# Mutating a nanobody against a bacterial proline-tRNA ligase domain

The target was a bacterial proline-tRNA ligase class II C-terminal domain-containing protein.

Target sequence: MLASIQKALYERALNFRTRNTSDPRNYEEFKSCVEKGFAYSFWCGSAECEKNIKEETKATLRNIPLDQPSEKGNCIYCGRAADKRAYFARAY

Starting nanobody, numbered sequentially along the chain: QVQLVESGGGLVQAGDSLRLSCAASGRTDDTLYDGWFRQALGKEREFVAVIQWYTGFTYYTDSVKGRFTISRDNAKNTVYLQMNSLKPEDTAVYYCARATKYYGYGPEYEEGYDYWGQGTQVTVSS

Predicted complex (target, then binder):
């Protein structure tokens, strides 16, 4: 009973995030994305980039999914090679 | 379709300063980052500095930190490398490069760039 309710609430939140997430090509688009919802972007793992993003856009790193893409990318902020995608969004 | 032309190289003495320019012509709206590399005689081309187009974020190879500054002038579509406190070890051909596409390589790697200038010689005598 409780596990079924918790699973249903989780799936509803996941569906909302999926519908409100963008994959910005550069930081200019990233800033626009986080004004409206989530940005799913590569991050180099640097605390400096996370801090700069928060200071400039108010978006914070929400989670790093365990199921990561097979391809590598470039950090949305500094451009260094990155192998992790993360969700970014503003606090409400 | 971007062309990059370096200028400002020359012969200077150790301790001098020099400013390199990289004038870009052609399309600019797809620019991701610009970098400087250098190649000393008989050595591999190495990363020097990079500036990100939209963030302005910069970083440098360790041997030039505190002495070199990369900057840009968007109105002139030009990237600069200010080189202070030059050393004989800085003697090299300096190349500017531009990335307009994502390749999965970081800006410190040549494979991350799709346009290159012809190079300008910097010679630092002791």
């Amino acid at each position: 009973m409780l596990a079924s309710i918790q699973k249903a609430l989780y799936e509803r939140a996941l569906n909302f995030r999926t519908r409100n997430t963008s994959d910005p090509r550069n930081y200019e688009e990233f800033k626009s994305c986080v004004e409206k919802g989530f940005a799913y972007s590569f991050w180099c793992g640097s605390a400096e980039c996370e801090k700069n993003i928060k200071e400039e856009t108010k978006a914070t790193l929400r989670n790093i999914p365990l199921d990561q893409p097979s391809e590598k990318g470039n950090c949305i902020y500094c451009g260094r090679a990155a192998d992790k995608r993360a969700y970014f969004a503003r606090a409400y | 379709q971007v062309q990059l032309v370096e200028s400002g190289g020359g012969l200077v003495q150790a301790g001098d300063s020099l400013r390199l320019s990289c004038a870009a012509s052609g399309r600019t709206d797809d620019t991701l980052y610009d970098g400087w590399f250098r190649q000393a005689l008989g050595k591999e081309r190495e990363f020097v500095a990079v500036i990100q187009w939209y963030t302005g974020f910069t970083y440098y190879t360790d041997s030039v930190k505190g002495r070199f500054t990369i900057s840009r002038d968007n109105a002139k579509n030009t990237v600069y490398l200010q080189m202070n406190s030059l050393k004989p070890e800085d003697t090299a051909v300096y190349y500017c490069a531009r990335a307009t596409k994502y390749y999965g390589y970081g800006p410190e790697y040549e494979e991350g760039y799709d346009y290159w200038g012809q190079g300008t010689q910097v010679t630092v005598s002791s």

All structures here were computed rather than measured, so read every effect on binding as a prediction.

Trial 1. T55D/Y59L weakened predicted binding relative to the starting nanobody, which remained the template, meaning the best design so far. In the binder's CDR2, T55 had rested against target Y27 and Y77 and hydrogen-bonded to the Y77 backbone, while Y59 lay against target R80. The variant could not be placed confidently on the target. A charged aspartate may have suited those aromatic neighbors poorly, but either mutation could have caused the loss.

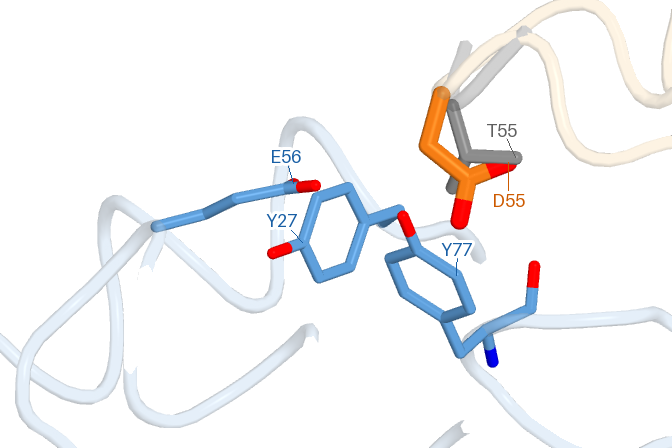
T55D overlaid on the template's pose near target Y27, E56 and Y77, with the old side chain gray, the new one orange and target residues blue. In every panel, a dashed line is a polar contact in that particular model; the text counts only contacts that most of the models share.

Trial 2. Y102H against the template gave the advantage in predicted binding to the template. Binder Y102, in CDR3, had leaned on N74 in a target strand. Histidine's smaller, more polar ring may have covered that residue less well, though there was no reliable pose to confirm this.

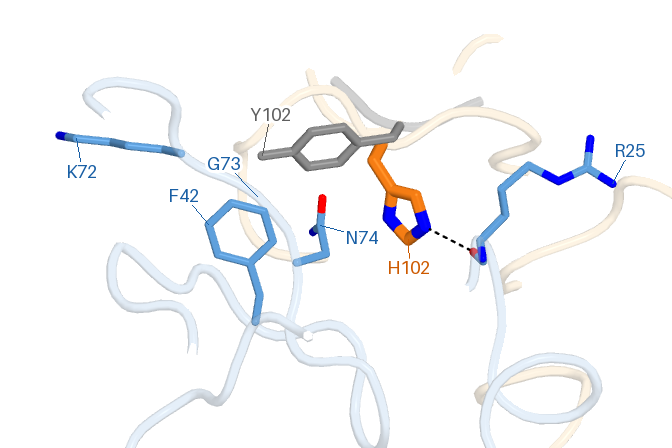
Y102H beside target R25, F42, K72, G73 and N74.

Trial 3. Binding was modeled for F57Y/G104N, and the pair hurt it. In CDR2, F57 had contacted target E48, Y77 and C78, while G104 in CDR3 only grazed target K72, G73, N74 and A81. One mutation added a hydroxyl, and the other put a side chain where glycine had none. With the variant's placement uncertain, their effects could not be separated.

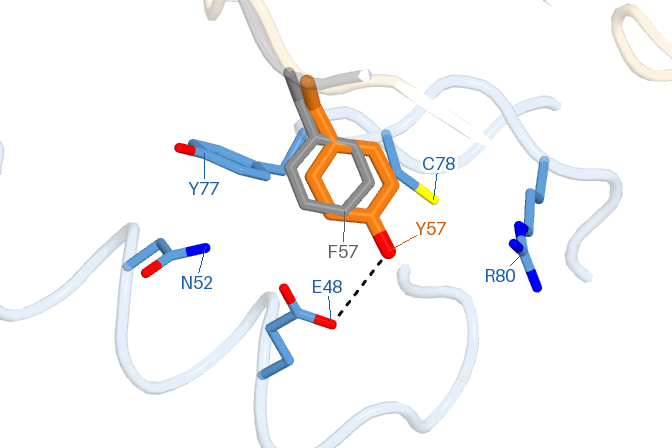
F57Y among target E48, N52, Y77, C78 and R80.

Trial 4. L32Y was predicted to weaken binding. Binder L32, in CDR1, had only brushed N26 in a target loop, and the variant yielded no dependable pose. So faint a contact did not explain the loss, although the larger ring might have disturbed the binder's own loops.

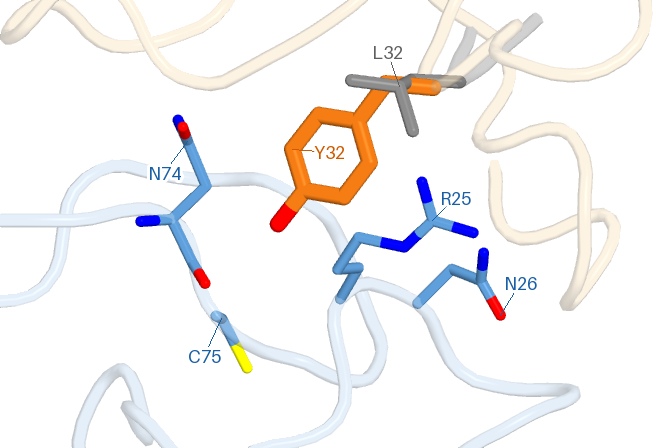
L32Y near target R25, N26, N74 and C75.

Trial 5. Between Y103F/Y105F and the template, computed binding favored the template. In CDR3, Y103 had made marginal contact with target N74, and Y105 had hydrogen-bonded to it through the binder's backbone. Phenylalanine could in principle have preserved both interactions, so the contacts did not account for the result. The variant's binding geometry was unresolved.

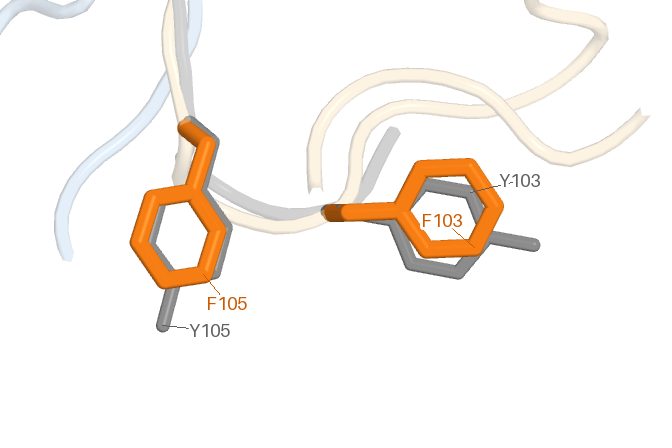
Y103F/Y105F overlaid on the template's pose, with no target residue close enough to draw.

Trial 6. Binding was computed for L32N/Y102S, which reduced it. Binder L32 had sat at the fringe of target N26, and binder Y102 against target N74. No trustworthy pose emerged. Serine removed the ring at position 102, plausibly sacrificing packing surface, but the polar replacement in CDR1 may also have contributed.

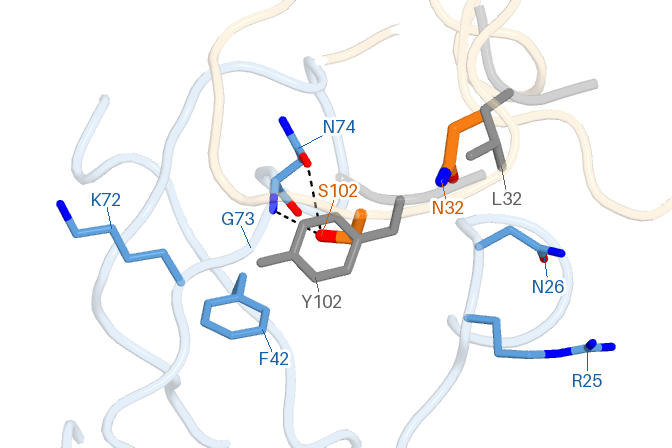
L32N/Y102S with target R25, N26, F42, K72, G73 and N74.

Trial 7. Y54D/G106L lowered the expected binding strength. In CDR2, Y54 had lain against target N26 and E28, while G106 in CDR3 skimmed target N74, G79, R80 and A81. Aspartate may have been repelled by E28, and leucine may have crowded the target's strands. Both ideas remained inferences, since the new contacts could not be assigned.

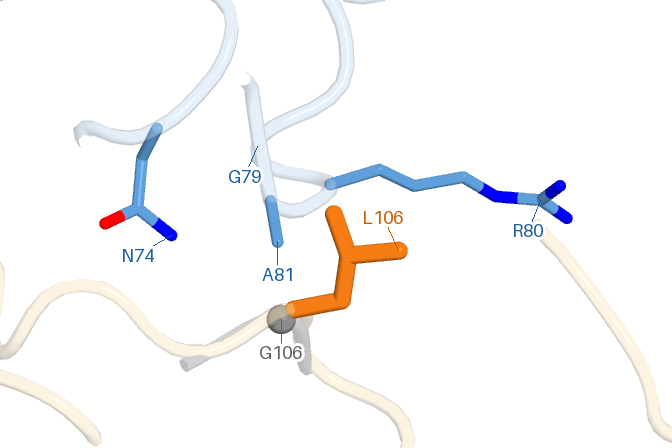
G106L overlaid on the template's pose near target N74, G79, R80 and A81.

Trial 8. F57L/E108R versus the template went to the template on predicted binding. The ring of binder F57 had spanned E48 in a target helix and Y77 and C78 in a target loop, a surface that leucine might have covered less fully. E108R reversed a charge at a CDR3 position with no persistent target contact. The modeled complex was too uncertain to implicate one mutation over the other.

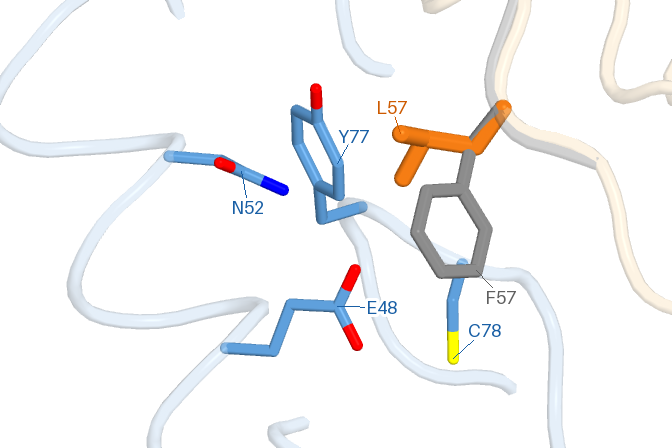
F57L overlaid on the template's pose beside target E48, N52, Y77 and C78.

Trial 9. Binding was evaluated for Y102T, which was predicted to hurt it. The short, branched threonine replaced the ring that had met target N74, and the variant found no convincing pose. Histidine and threonine had now each lost as single mutations, and serine as part of a pair, suggesting that binder position 102 benefited from tyrosine's broad surface.

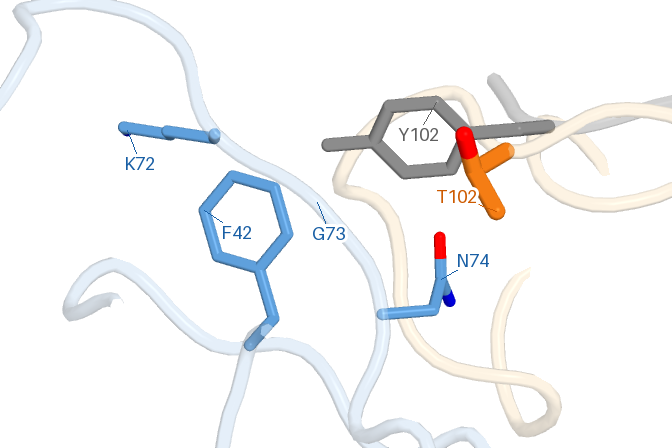
Y102T beside target F42, K72, G73 and N74.

Trial 10. L32Y/Y103H weakened modeled binding. Binder L32 and Y103 had made only glancing contacts, with target N26 and N74 respectively, and their replacements could not be located reliably. Because L32Y had already lost alone, this result said little about histidine at position 103.

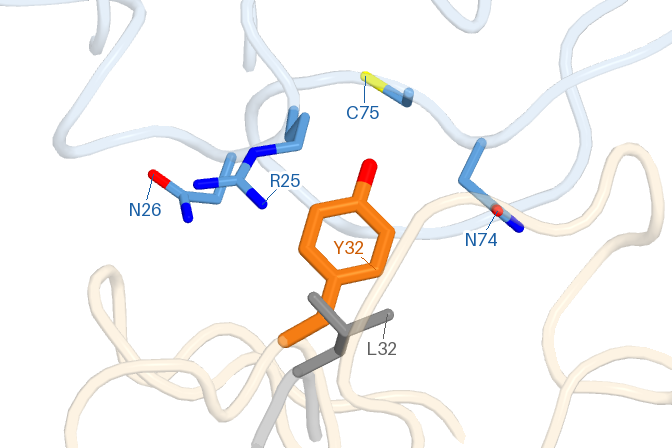
L32Y with target R25, N26, N74 and C75.

Trial 11. Comparing Y105D/G106L with the template left the predicted advantage with the template. The backbone of binder Y105 had bonded to target N74, with binder G106 lying lightly against the same region. Adding charge and bulk might have pushed this stretch of CDR3 out of position, though the variant's pose was unclear. G106L had now appeared in two losing pairs without being isolated.

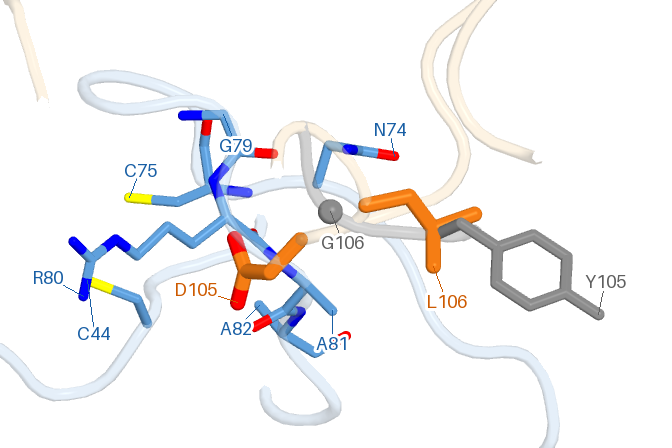
Y105D/G106L overlaid on the template's pose near target residues including N74, G79, R80 and A81.

Trial 12. Binding was modeled for Q52G/Y102H, and it suffered. In CDR2, Q52 had nestled against target C78 and hydrogen-bonded to its backbone, which glycine had no side chain to reproduce. The variant lacked a credible pose. Y102H, at the contact with target N74, was already unfavorable alone, so the cost of Q52G remained unknown.

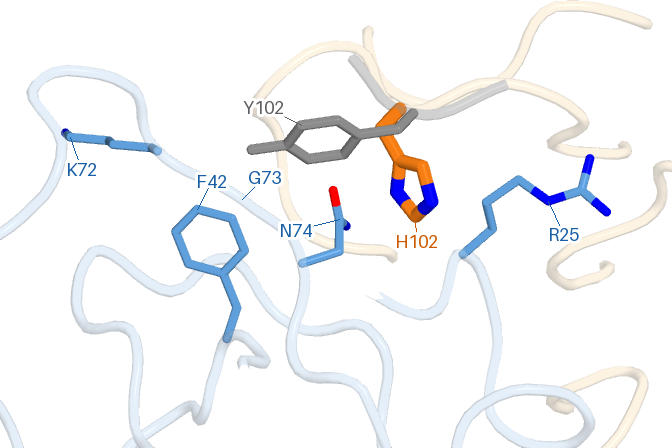
Y102H overlaid on the template's pose near target R25, F42, K72, G73 and N74.

Trial 13. F57Y/K101S greatly improved predicted binding, and the variant became the template. Binder Y57 kept the ring's contacts with target E48, Y77 and C78 and added a hydrogen bond to E48, whose carboxylate is a natural partner for a tyrosine hydroxyl. Position 101, in CDR3, made no lasting target contact as either lysine or serine. The new bond offered an attractive explanation, but neither mutation was tested alone, and F57Y had lost when paired with G104N. That earlier partner may have masked a benefit, or K101S may have helped by changing how CDR3 settled.

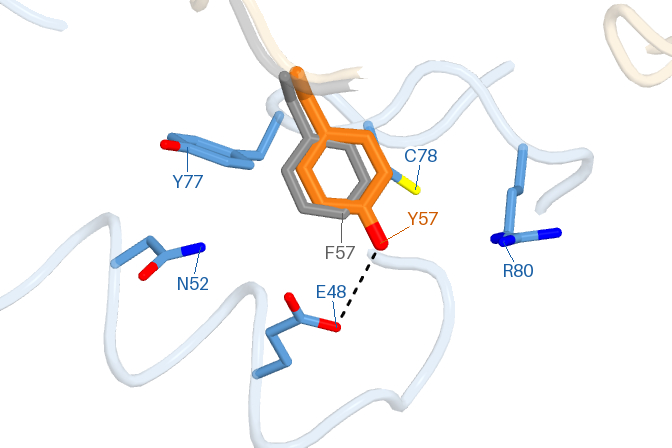
F57Y beside target E48, N52, Y77, C78 and R80.

Trial 14. G104L against the new template gave the template a large advantage in predicted binding. In that template, the backbone of binder G104 hydrogen-bonded to target N74, whereas the leucine variant had no well-defined pose. Glycine permits close approaches and backbone angles that are difficult for other residues, and this single mutation suggested that the loop depended on such freedom.

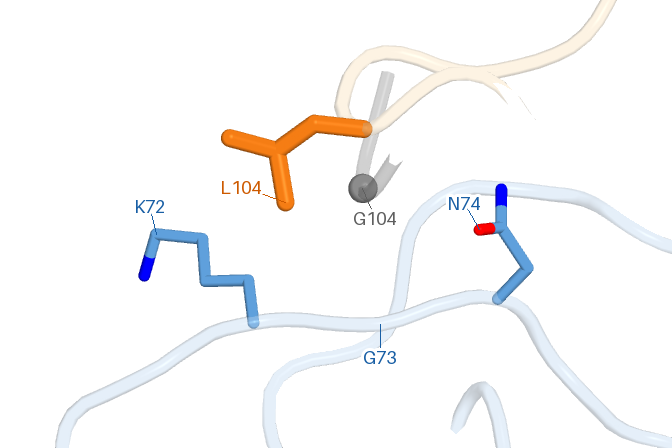
G104L near target K72, G73 and N74.

Trial 15. Binding was computed for Q52N/G104N, which hurt it severely, so the template was kept. Binder Q52 had bonded to the backbone of target C78, and the backbone of binder G104 to target N74. The variant's contacts were indeterminate. Asparagine may have been too short at position 52 or too restrictive at 104. The latter reading fitted the losses of every variant that replaced G104.

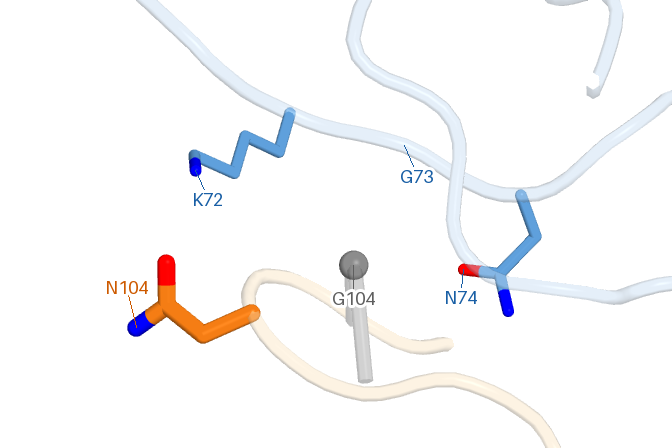
G104N overlaid on the template's pose beside target K72, G73 and N74.

Trial 16. Y59I improved predicted binding and was carried forward. This CDR2 position lay against target R80 both before and after, so the contacts alone did not explain the gain. Isoleucine may have fitted the aliphatic part of the arginine more snugly. The similar Y59L had lost in trial 1, but alongside T55D, so that result did not rule out an aliphatic side chain here.

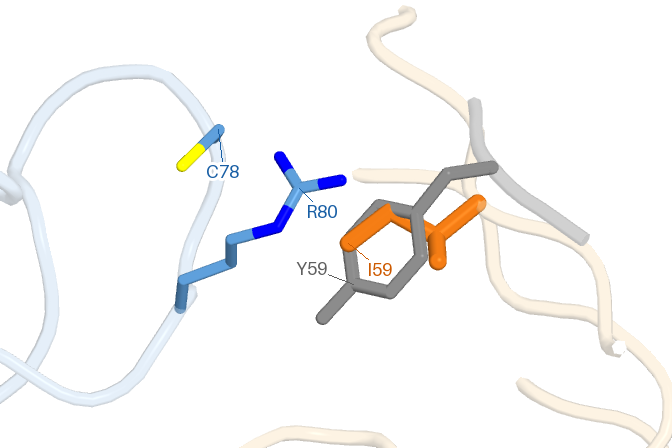
Y59I beside target C78 and R80.

The best design overall was F57Y/Y59I/K101S. Its predicted binding was far better than that of the starting nanobody, and its interface was modeled with moderate confidence.

Final sequence: QVQLVESGGGLVQAGDSLRLSCAASGRTDDTLYDGWFRQALGKEREFVAVIQWYTGYTIYTDSVKGRFTISRDNAKNTVYLQMNSLKPEDTAVYYCARATSYYGYGPEYEEGYDYWGQGTQVTVSS

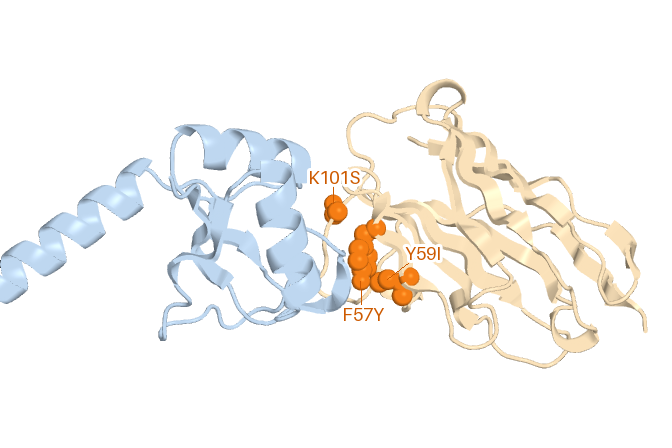
The whole final complex, with the target pale blue, the binder pale orange and the side chains changed by F57Y/Y59I/K101S as orange spheres.

The predictions favored a binder whose CDR2 gripped the target loop at Y77 and C78 and the surface around it. Binder Q52 and T55 supplied neutral polar side chains that bonded to that loop's backbone, and Y54 laid a ring against target N26, Y27 and E28. The best design also had a tyrosine at binder position 57 to bond with target E48, and an aliphatic isoleucine at 59 against target R80.

In CDR3, the predictions favored gathering around target N74, with tyrosine at binder position 102 for packing and backbone hydrogen bonds from G104 and Y105. Binder P107 rested on target G79, while any contribution from binder S101 was probably indirect. The clearest things to avoid, each tested alone, were smaller polar residues at binder position 102, a bulky leucine at 104 and tyrosine at 32. Paired mutations gave weaker warnings against aspartate at 54, 55 or 105, shortening Q52, removing the ring at 57 and adding bulk at 106.